Editing a minibinder against a Bacillales NAD(P)-binding domain-containing protein

The target was an NAD(P)-binding domain-containing protein from Bacillales.

Target sequence: MNRRALILGATGLVGKQVVNQLSQSKEYKEVHLLVRRPVDKSDSKQIIHKVKFDSLTENDIPAVDDVFICIGTTIKKAKTKEAFKKVDYEYPIKVARIAREKGASRLLVISAIGADSESRVFYSRVKGEMEEAVKKVGYPHVDIFRPSLLLGNREEFRFGEKVGEHAVKVMKPLLLGPLRKYRGIEDVVVARAMVKQASENRSTGTVILQSNEIEKAGREE

Starting binder: MMEEIKQIVEAAKAEDDEKAKAVLRPVVERLIAEVKEEEPGATNEELAMLVAMDFQSLLEEFEEENGEELTSEVRARIRNNFFDVLEELLNQ

The two are predicted to dock like this:
């Protein structure tokens, strides 16, 4: 009874970590990656699906149990508000719907702090509208993750007194002042929280995790 | 804007926080202005979030263009200097 997962955004910060953790999990036999460009497998469980998201069809999406939506961009990176909505709204909804029609029962979605469909801030409104739309797709289990700023984890982690000493000096400004709620959350912590939520036995419904709840879930093994 | 990002990275590697913040200030001012233009009703908290996301994107672009991945130490130092500057500018 091993599960099958589908990941949208598999090459992004959180998505890479989700793919890695699902590949290591005894609960998953298949880890399906939806990608725009070819990528190399790093585990035998991984199955690569190269797709054109603007023309996505039912045949592009495999039958899976759990859907992880880890895609996201900024307006600056997307260059236009229209392109931003494709990535952060249209593609998530399209993938979620097709996967649901093929029997997926769990949807796990990265949103953002401040997501609110009634917000006057365009970024926050689009995230909130995406949240509302995915809730209407009809998954029995929906988990929505609203992280604060994602920290990149692109360098090697090194153990040692040197790293520990710098971590203390670096963390003090992030922990103080009026902007402390935007201190950031590591991509690996978000991914761990998502994978943990996917394995929870719970009643049907939607759960929304704020950044502090994501940190608590993702830091506990 | 990549030349300024390069200077910020070089200053962070040299552990020169004063130099890094001096270069960061006009960069952060420009990002604030750009976000205010696109999201004129944003609160300071919303501005901080959006500006920080845009700055992170610039660092990622720098890494891609130069084929260099910043260490966690350098990245964390840049983030601290960035937030110090951002807080100063938003509290004016």
């Amino acid at each position: 009874m091993n599960r099958r997962a589908l990941i949208l955004g598999a090459t992004g910060l959180v998505g890479k970590q989700v793919v890695n953790q699902l590949s290591q999990s005894k609960e998953y036999k298949e880890v399906h990656l939806l990608v725009r460009r070819p990528v190399d497998k790093s585990d035998s469980k991984q199955i690569i699906h190269k797709v054109k998201f603007d023309s996505l069809t039912e045949n592009d999406i495999p039958a899976v149990d759990d859907v992880f939506i880890c895609i996201g961009t900024t307006i600056k990176k997307a260059k236009t508000k229209e392109a931003f909505k494709k990535v952060d709204y249209e593609y998530p909804i399209k993938v979620a719907r097709i996967a649901r029609e093929k029997g997926a029962s769990r949807l796990l979605v990265i949103s953002a702090i401040g997501a609110d469909s009634e917000s006057r801030v365009f970024y926050s409104r689009v995230k909130g509208e995406m949240e509302e739309a995915v809730k209407k797709v009809g998954y029995p289990h929906v988990d929505i993750f609203r992280p604060s700023l994602l920290l990149g984890n692109r360098e090697e982690f090194r153990f040692g007194e040197k790293v520990g000493e710098h971590a203390v000096k670096v963390m003090k400004p992030l922990l103080l002042g009026p902007l402390r709620k935007y201190r950031g959350i590591e991509d690996v912590v978000v991914a761990r929280a998502m994978v943990k939520q996917a394995s929870e036995n719970r009643s049907t419904g939607t759960v929304i995790l704020q950044s502090n709840e994501i940190e608590k879930a993702g830091r506990e093994e | 804007m990549m030349e300024e990002i390069k200077q910020i990275v070089e200053a962070a590697k040299a552990e020169d926080d004063e130099k890094a913040k001096a270069v960061l200030r006009p960069v952060v001012e420009r990002l604030i202005a750009e976000v205010k233009e696109e999201e004129p009703g944003a609160t300071n908290e919303e501005l901080a979030m959006l500006v920080a996301m845009d700055f992170q994107s610039l660092l990622e672009e720098f890494e891609e263009e130069n084929g260099e991945e910043l260490t966690s130490e350098v990245r964390a130092r840049i983030r601290n200097n960035f937030f110090d500057v951002l807080e100063e500018l938003l509290n004016q």

All structures and binding effects here were inferred by computation, and none was observed in an experiment.

The first candidate was S72→E in the binder's fourth helix, where the serine rested against target E155. Predicted engagement of the target persisted essentially unchanged, so the starting design remained the template, the best design so far. The glutamate lay against target R154 and F157 and formed a salt bridge with R154, while binder M53 lost touch with target L149. A new charge pair evidently did not guarantee a gain.

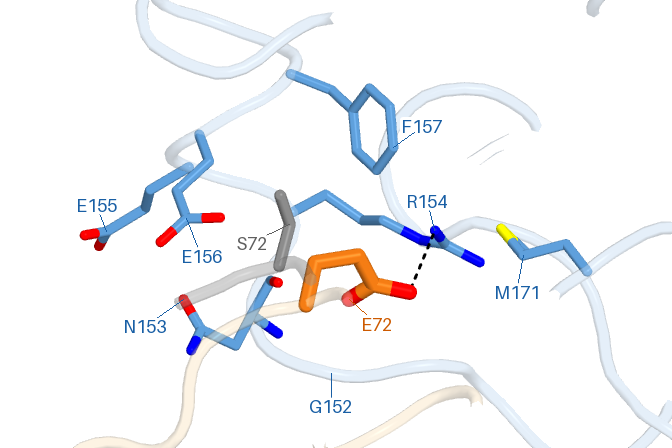
S72→E near target R154, E155 and F157, with the old side chain in gray, the new one in orange and target residues in blue. These views use one predicted model apiece and draw its polar contacts as dashes; the text follows the consensus of the predictions, so the two can differ.

Next came L50→F and E63→V, both in helix 3. The leucine sat against target Y123, and the glutamate had no consistent partner. Binding-wise, the pair was predicted to be impaired, and it was dropped. The binder could not be placed reliably on the target. A phenyl ring may have been too bulky beside Y123, but the valine could also have been responsible.

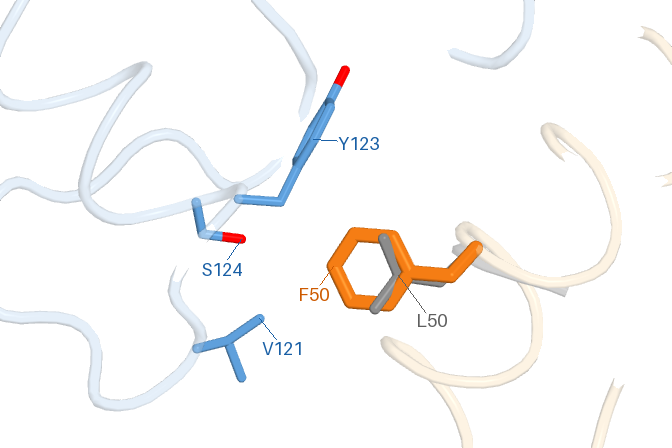
L50→F near target V121, Y123 and S124.

Two loop edits followed, E39→F and L70→Q. E39 lay against target V121 and F122 and hydrogen-bonded to the backbone of F122 and Y123, whereas L70 made no regular contact. Per the model, the pair probably lowered affinity a great deal, and it was discarded. No trustworthy complex emerged. Position 39 was the likelier cause, since a phenylalanine side chain cannot make those hydrogen bonds, though the edits were not separated.

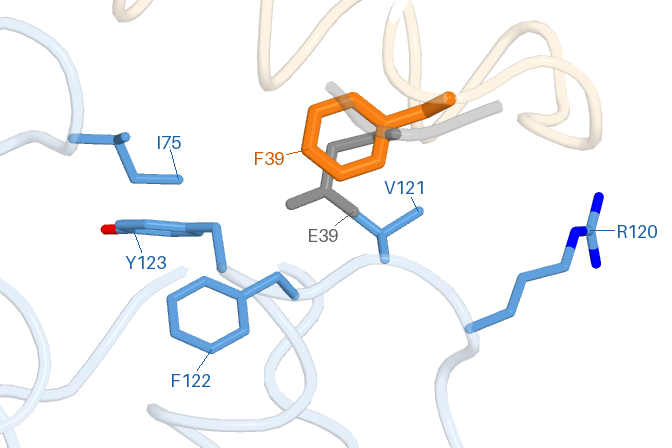
E39→F near target V121, F122 and Y123.

A52→G removed a helix 3 methyl group that touched target L149. Introduced into the template, it produced no net change in predicted binding and was not kept. The glycine only grazed L149. Binder M49 reached target I113, while binder E45 lost a backbone hydrogen bond to target Y182 and binder L58 left target K76. The methyl seemed to contribute little.

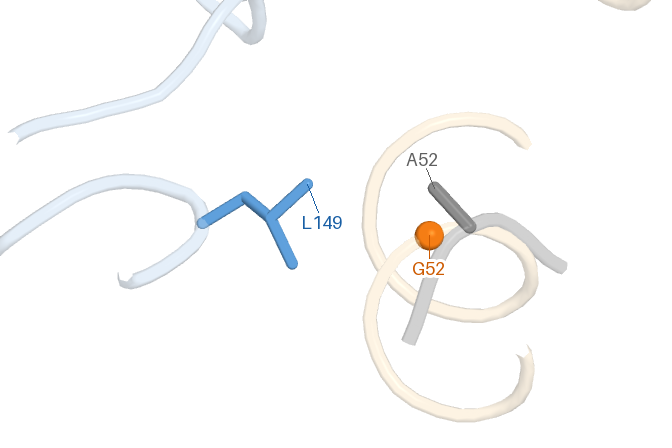
A52→G beside target L149.

S57→R replaced a helix 3 serine that lightly brushed target T74 and K77. With this edit, the binder's computed affinity slipped, and the template stayed. The model could not settle on a bound arrangement. Arginine may have been too long for the space, or its positive charge unwelcome near K77.

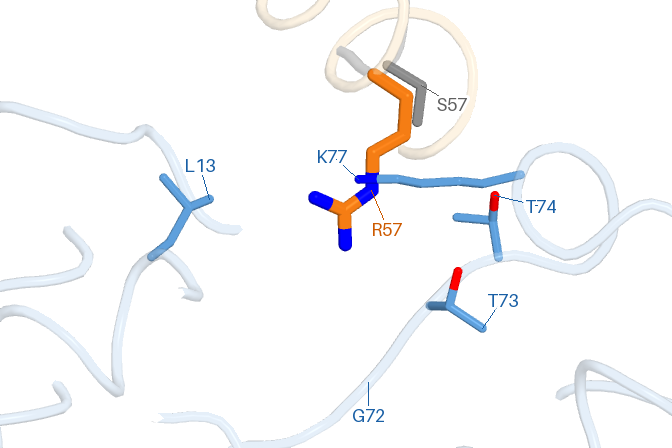
S57→R near target L13, T74 and K77.

S72→T and E87→P were tried together in helix 4. The serine touched target E155, and the glutamate leaned on target P178 and L179. In the prediction, the pair left the binder about as sticky as before, and neither was retained. The binder repositioned, with T72 skimming target K181 and P87 lacking a regular partner. Binder E45 lost its bonds to target K181 and Y182, and binder L86 left target L179. Those contacts appeared dispensable, and proline was perhaps tolerated because it fell near the helix's end.

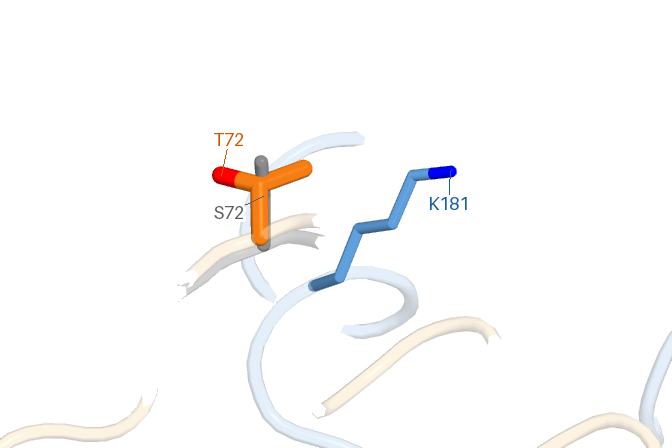
S72→T near target K181, with the old binder overlaid on the new pose.

E38→F changed a helix 2 residue whose only contact was a hydrogen bond from its backbone to target K81. Predicted engagement of the target intensified, and this candidate became the template. The phenylalanine kept that bond and nestled among target I75, T80, K81 and F122. As the binder resettled, its V35 and L50 reached target I75, and its D54 hydrogen-bonded to target T74. The ring probably covered a largely nonpolar patch that glutamate had left unused.

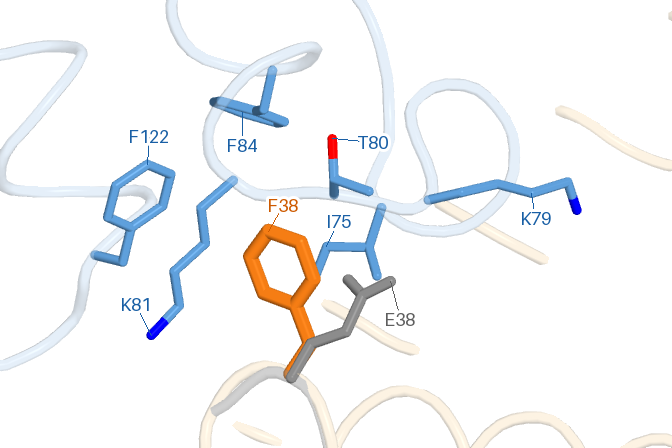
E38→F among target I75, T80, K81 and F122, with the old binder overlaid on the new pose.

E34→P, also in helix 2, replaced a glutamate that formed a salt bridge with target K76. In modelled binding, the variant was effectively unchanged, and it was not adopted. The proline found no lasting partner, but the binder moved and its F38 reached target F84. The salt bridge seemed expendable, although the contacts did not explain why a helix-disrupting residue cost so little.

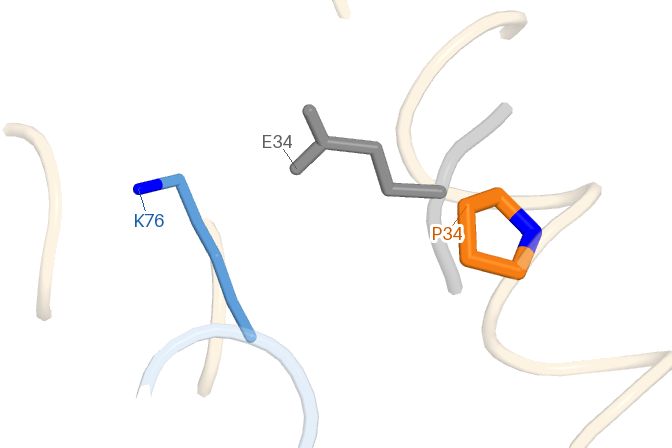
E34→P beside target K76.

R79→K shortened a helix 4 side chain that, in this template, only skimmed target L151, N153, Y182 and R183. Per the model, it probably did not alter affinity, so the arginine stayed. In an adjusted pose, the lysine lay along target L151 and hydrogen-bonded to its backbone. Either long, positive side chain apparently served here.

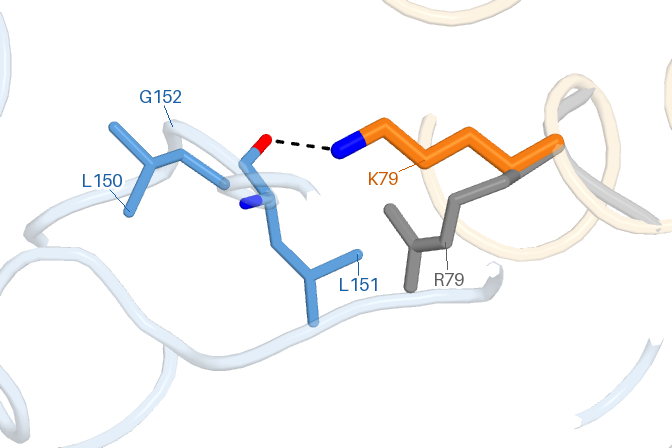
R79→K near target L150, L151 and G152, with the old binder overlaid on the new pose.

A42→V enlarged a loop residue that made glancing contact with target R120. Added to the template, it brought no net change in computed binding and was set aside. The binder shifted and the valine met target V121, a nonpolar contact that was presumably too small to matter.

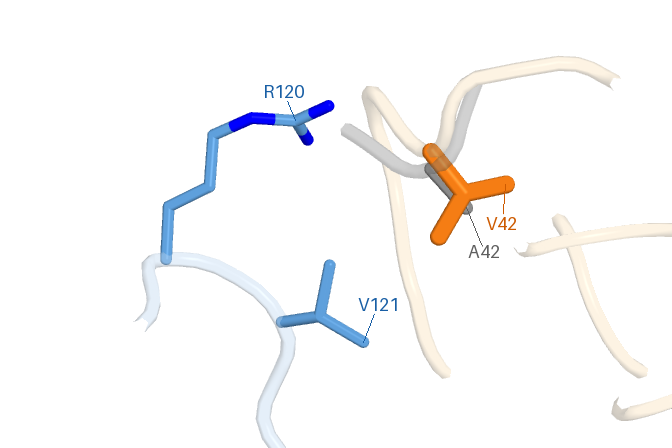
A42→V near target R120 and V121, with the old binder overlaid on the new pose.

D54→T was in helix 3. The aspartate hydrogen-bonded to target T74 and to the backbone of I75 and K76, and also pressed against those last two residues. With threonine there, predicted affinity fell steeply, and the edit was rejected. No dependable docking resulted. A carboxylate can accept hydrogen bonds from several neighboring donors at once, which threonine's neutral hydroxyl probably could not reproduce.

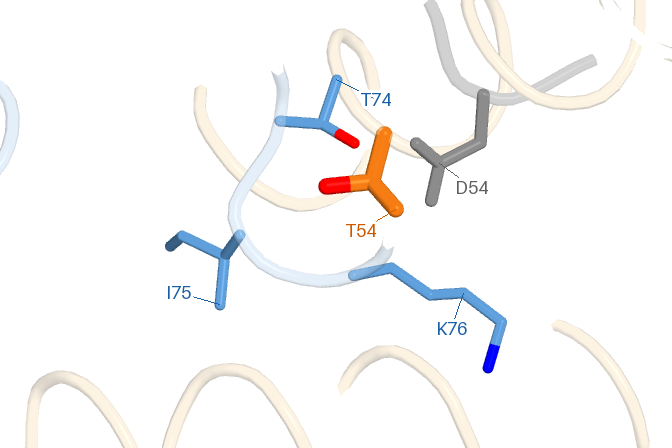
D54→T beside target T74, I75 and K76.

F38→D exchanged the ring that sat among target I75, T80, K81 and F122 for a short acid. It rendered the modelled binder less sticky, so the phenylalanine stayed. The aspartate hardly reached I75 and K81, and as the binder moved, its V35, L50 and D54 all lost interactions with target I75. Both acids had now trailed phenylalanine here, suggesting that this patch rewarded nonpolar bulk more than a charge to pair with K81.

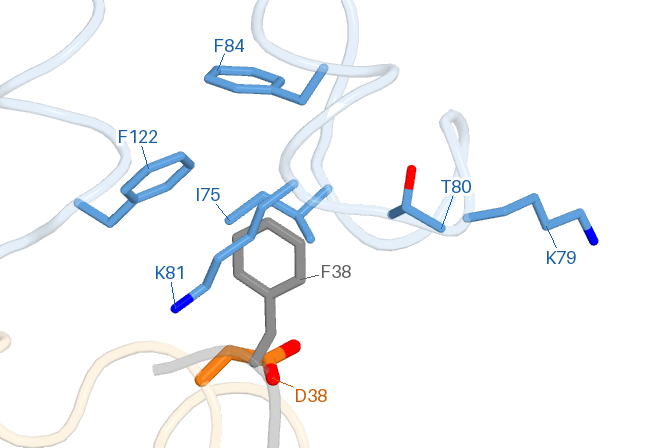
F38→D among target I75, T80, K81 and F122.

M49→Y and Q56→E came together in helix 3. In this template the methionine touched target Y123, and the glutamine had no stable partner. The variant's computed engagement of the target grew stronger, and both edits entered the template. The tyrosine reached target I113, Y123, L149 and F159, E56 still lacked a partner, and a change in pose brought binder F38 against target F84. Fuller coverage of a hydrophobic surface by the tyrosine was the plausible reason, but neither edit was tested alone.

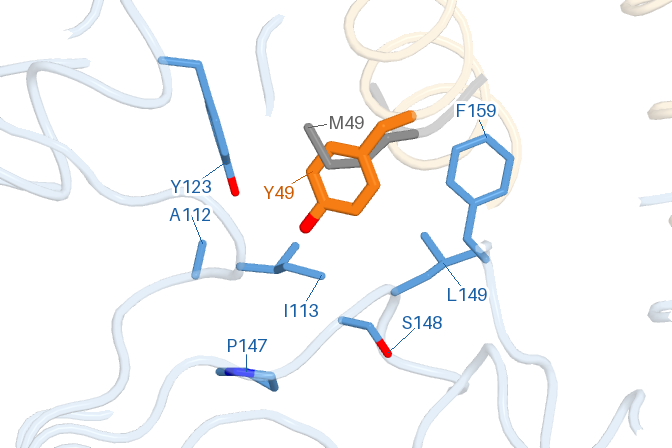
M49→Y among target I113, Y123, L149 and F159.

R75→K swapped one positive residue for another in helix 4, where the arginine had no persistent target contact. Binding-wise, the variant was predicted to be improved, and it took over as the template. The lysine merely brushed target G152 and N153. Elsewhere, binder E45 met target Y182, binder E56 met target L151, and binder F83 met target P173. Its own contacts explained little, so any benefit may have come from closer seating of the surrounding helices.

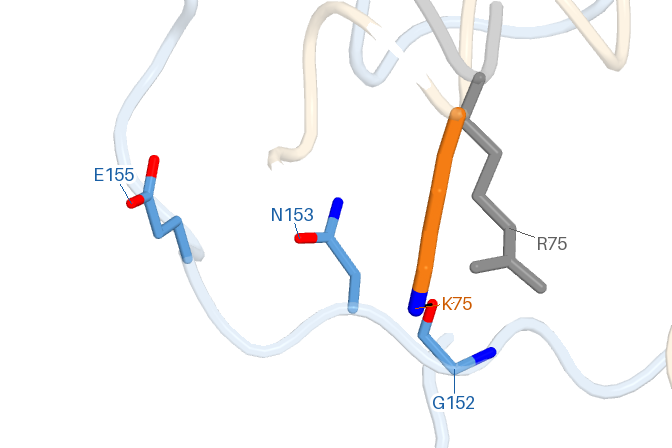
R75→K near target G152, N153 and E155.

The next candidate combined V35→Y in helix 2 with S72→L. The valine rested on target I75, and the serine grazed target N153 and E155. According to the model, the pair probably left affinity where it was, and it was not carried forward. Y35 lay against target K76 and hydrogen-bonded to its backbone. L72 touched target N153, E155, V163 and A167, with a backbone hydrogen bond to E155. However, binder F38 lost target T80 and F122, and binder L50 lost target I75, so gains and losses may have cancelled.

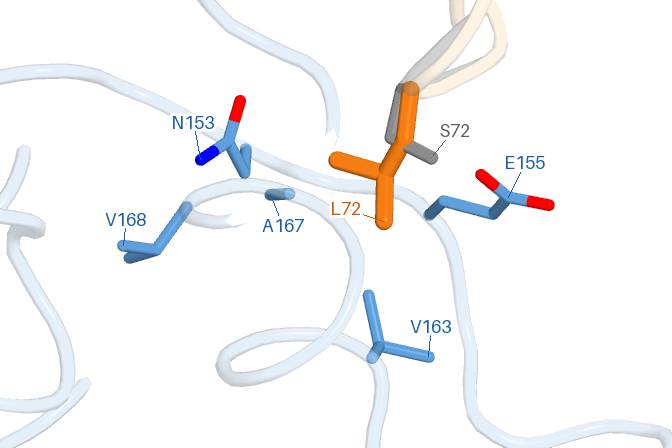
S72→L near target N153, E155, V163 and A167.

E39→Q turned an acid into an amide of nearly the same shape. The glutamate touched target V121 and F122 and hydrogen-bonded to the backbone of F122 and Y123. Placed in the template, the edit produced a large loss in predicted binding and was discarded. The glutamine kept the V121 contact and the F122 hydrogen bond but lost the bond to Y123. Binder V35 and D54 also lost interactions with target I75, and binder F83 left target P173. Target F122 and Y123 begin a helix, where exposed backbone NH groups suit a negative charge. A need for that carboxylate would also fit the earlier result with phenylalanine.

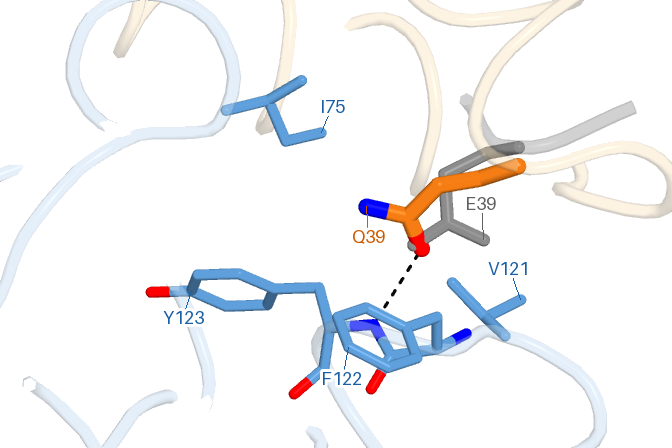
E39→Q beside target V121, F122 and Y123.

F83→Y added a hydroxyl to a helix 4 ring that lay against target P173 and L174. With this edit, modelled affinity climbed, and the candidate became the template. The ring now contacted target L175, while binder N80 took up target L174, binder E56 reached target L149, and binder R79 hydrogen-bonded to target N153. No hydrogen bond appeared for the hydroxyl itself, so the gain probably came from repacking along this leucine-rich surface.

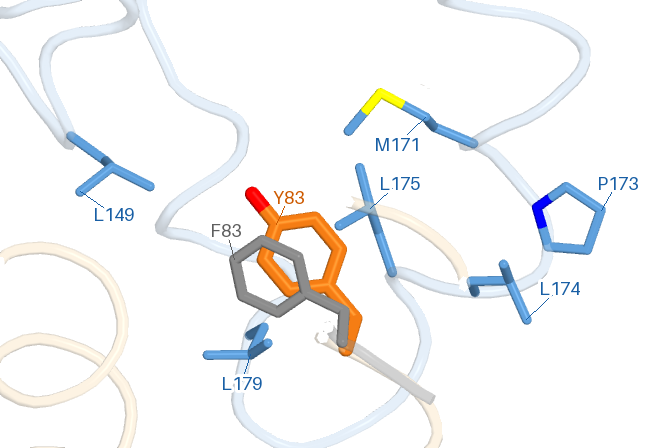
F83→Y near target P173, L174 and L175.

L70→I and S72→N were then paired. The loop leucine brushed target R154, and the serine skimmed target N153, R154, E156 and V163. Together they made the binder no more or less sticky in the prediction, and the template stood. I70 still only grazed R154, while N72 lay against N153 and R154 and hydrogen-bonded to the R154 backbone. As in the other candidates edited at position 72, different contacts brought no advantage, perhaps because this edge contributed little.

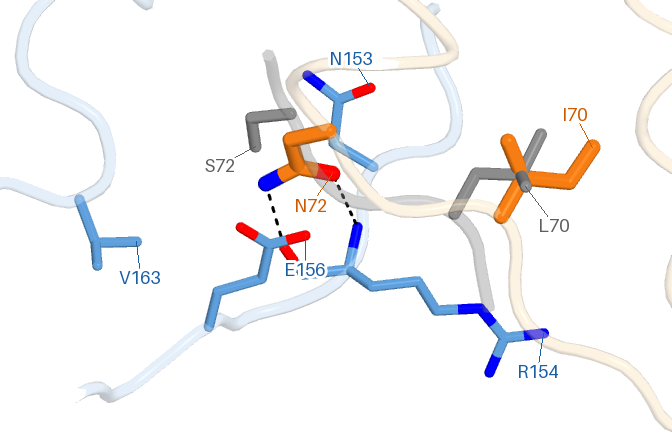
S72→N and L70→I near target N153, R154, E156 and V163.

The best design overall carried E38→F, M49→Y, Q56→E, R75→K and F83→Y. It was predicted to bind far better than the starting design, with a confidently modelled interface.

Final binder: MMEEIKQIVEAAKAEDDEKAKAVLRPVVERLIAEVKEFEPGATNEELAYLVAMDFESLLEEFEEENGEELTSEVKARIRNNFYDVLEELLNQ

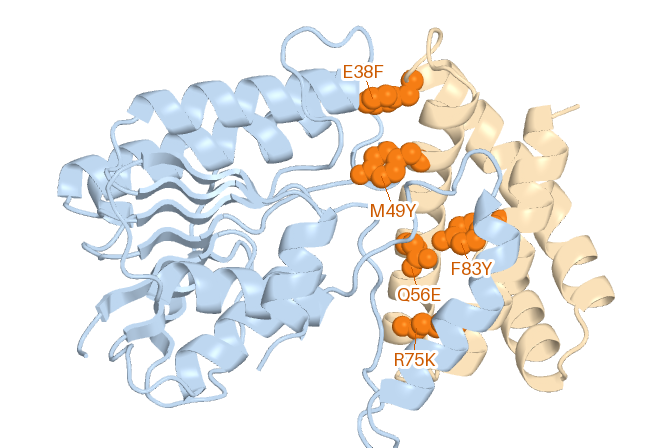
The whole final complex, with the target in pale blue, the binder in pale orange and the side chains that differ from the start as orange spheres.

For this target, the predictions favored carboxylates positioned to meet its backbone: binder E39 at target F122 and Y123, and binder D54 at target T74 through K76. They also favored aromatic rings on nonpolar surfaces, with binder F38 against target I75, F84 and F122, binder Y83 against target L175, and probably binder Y49 against target I113, Y123 and L149, although that edit came paired with Q56→E. Lysine was preferred to arginine at binder position 75, where it hydrogen-bonded to the target G152 backbone in the final model.

Binder positions 34, 42, 52, 72 and 79 tolerated the edits tried, and extra contacts there brought no predicted reward. The predictions argued against removing the charge at binder 39 or 54, putting an acid at 38 or an arginine at 57 and, less certainly, enlarging L50 to phenylalanine.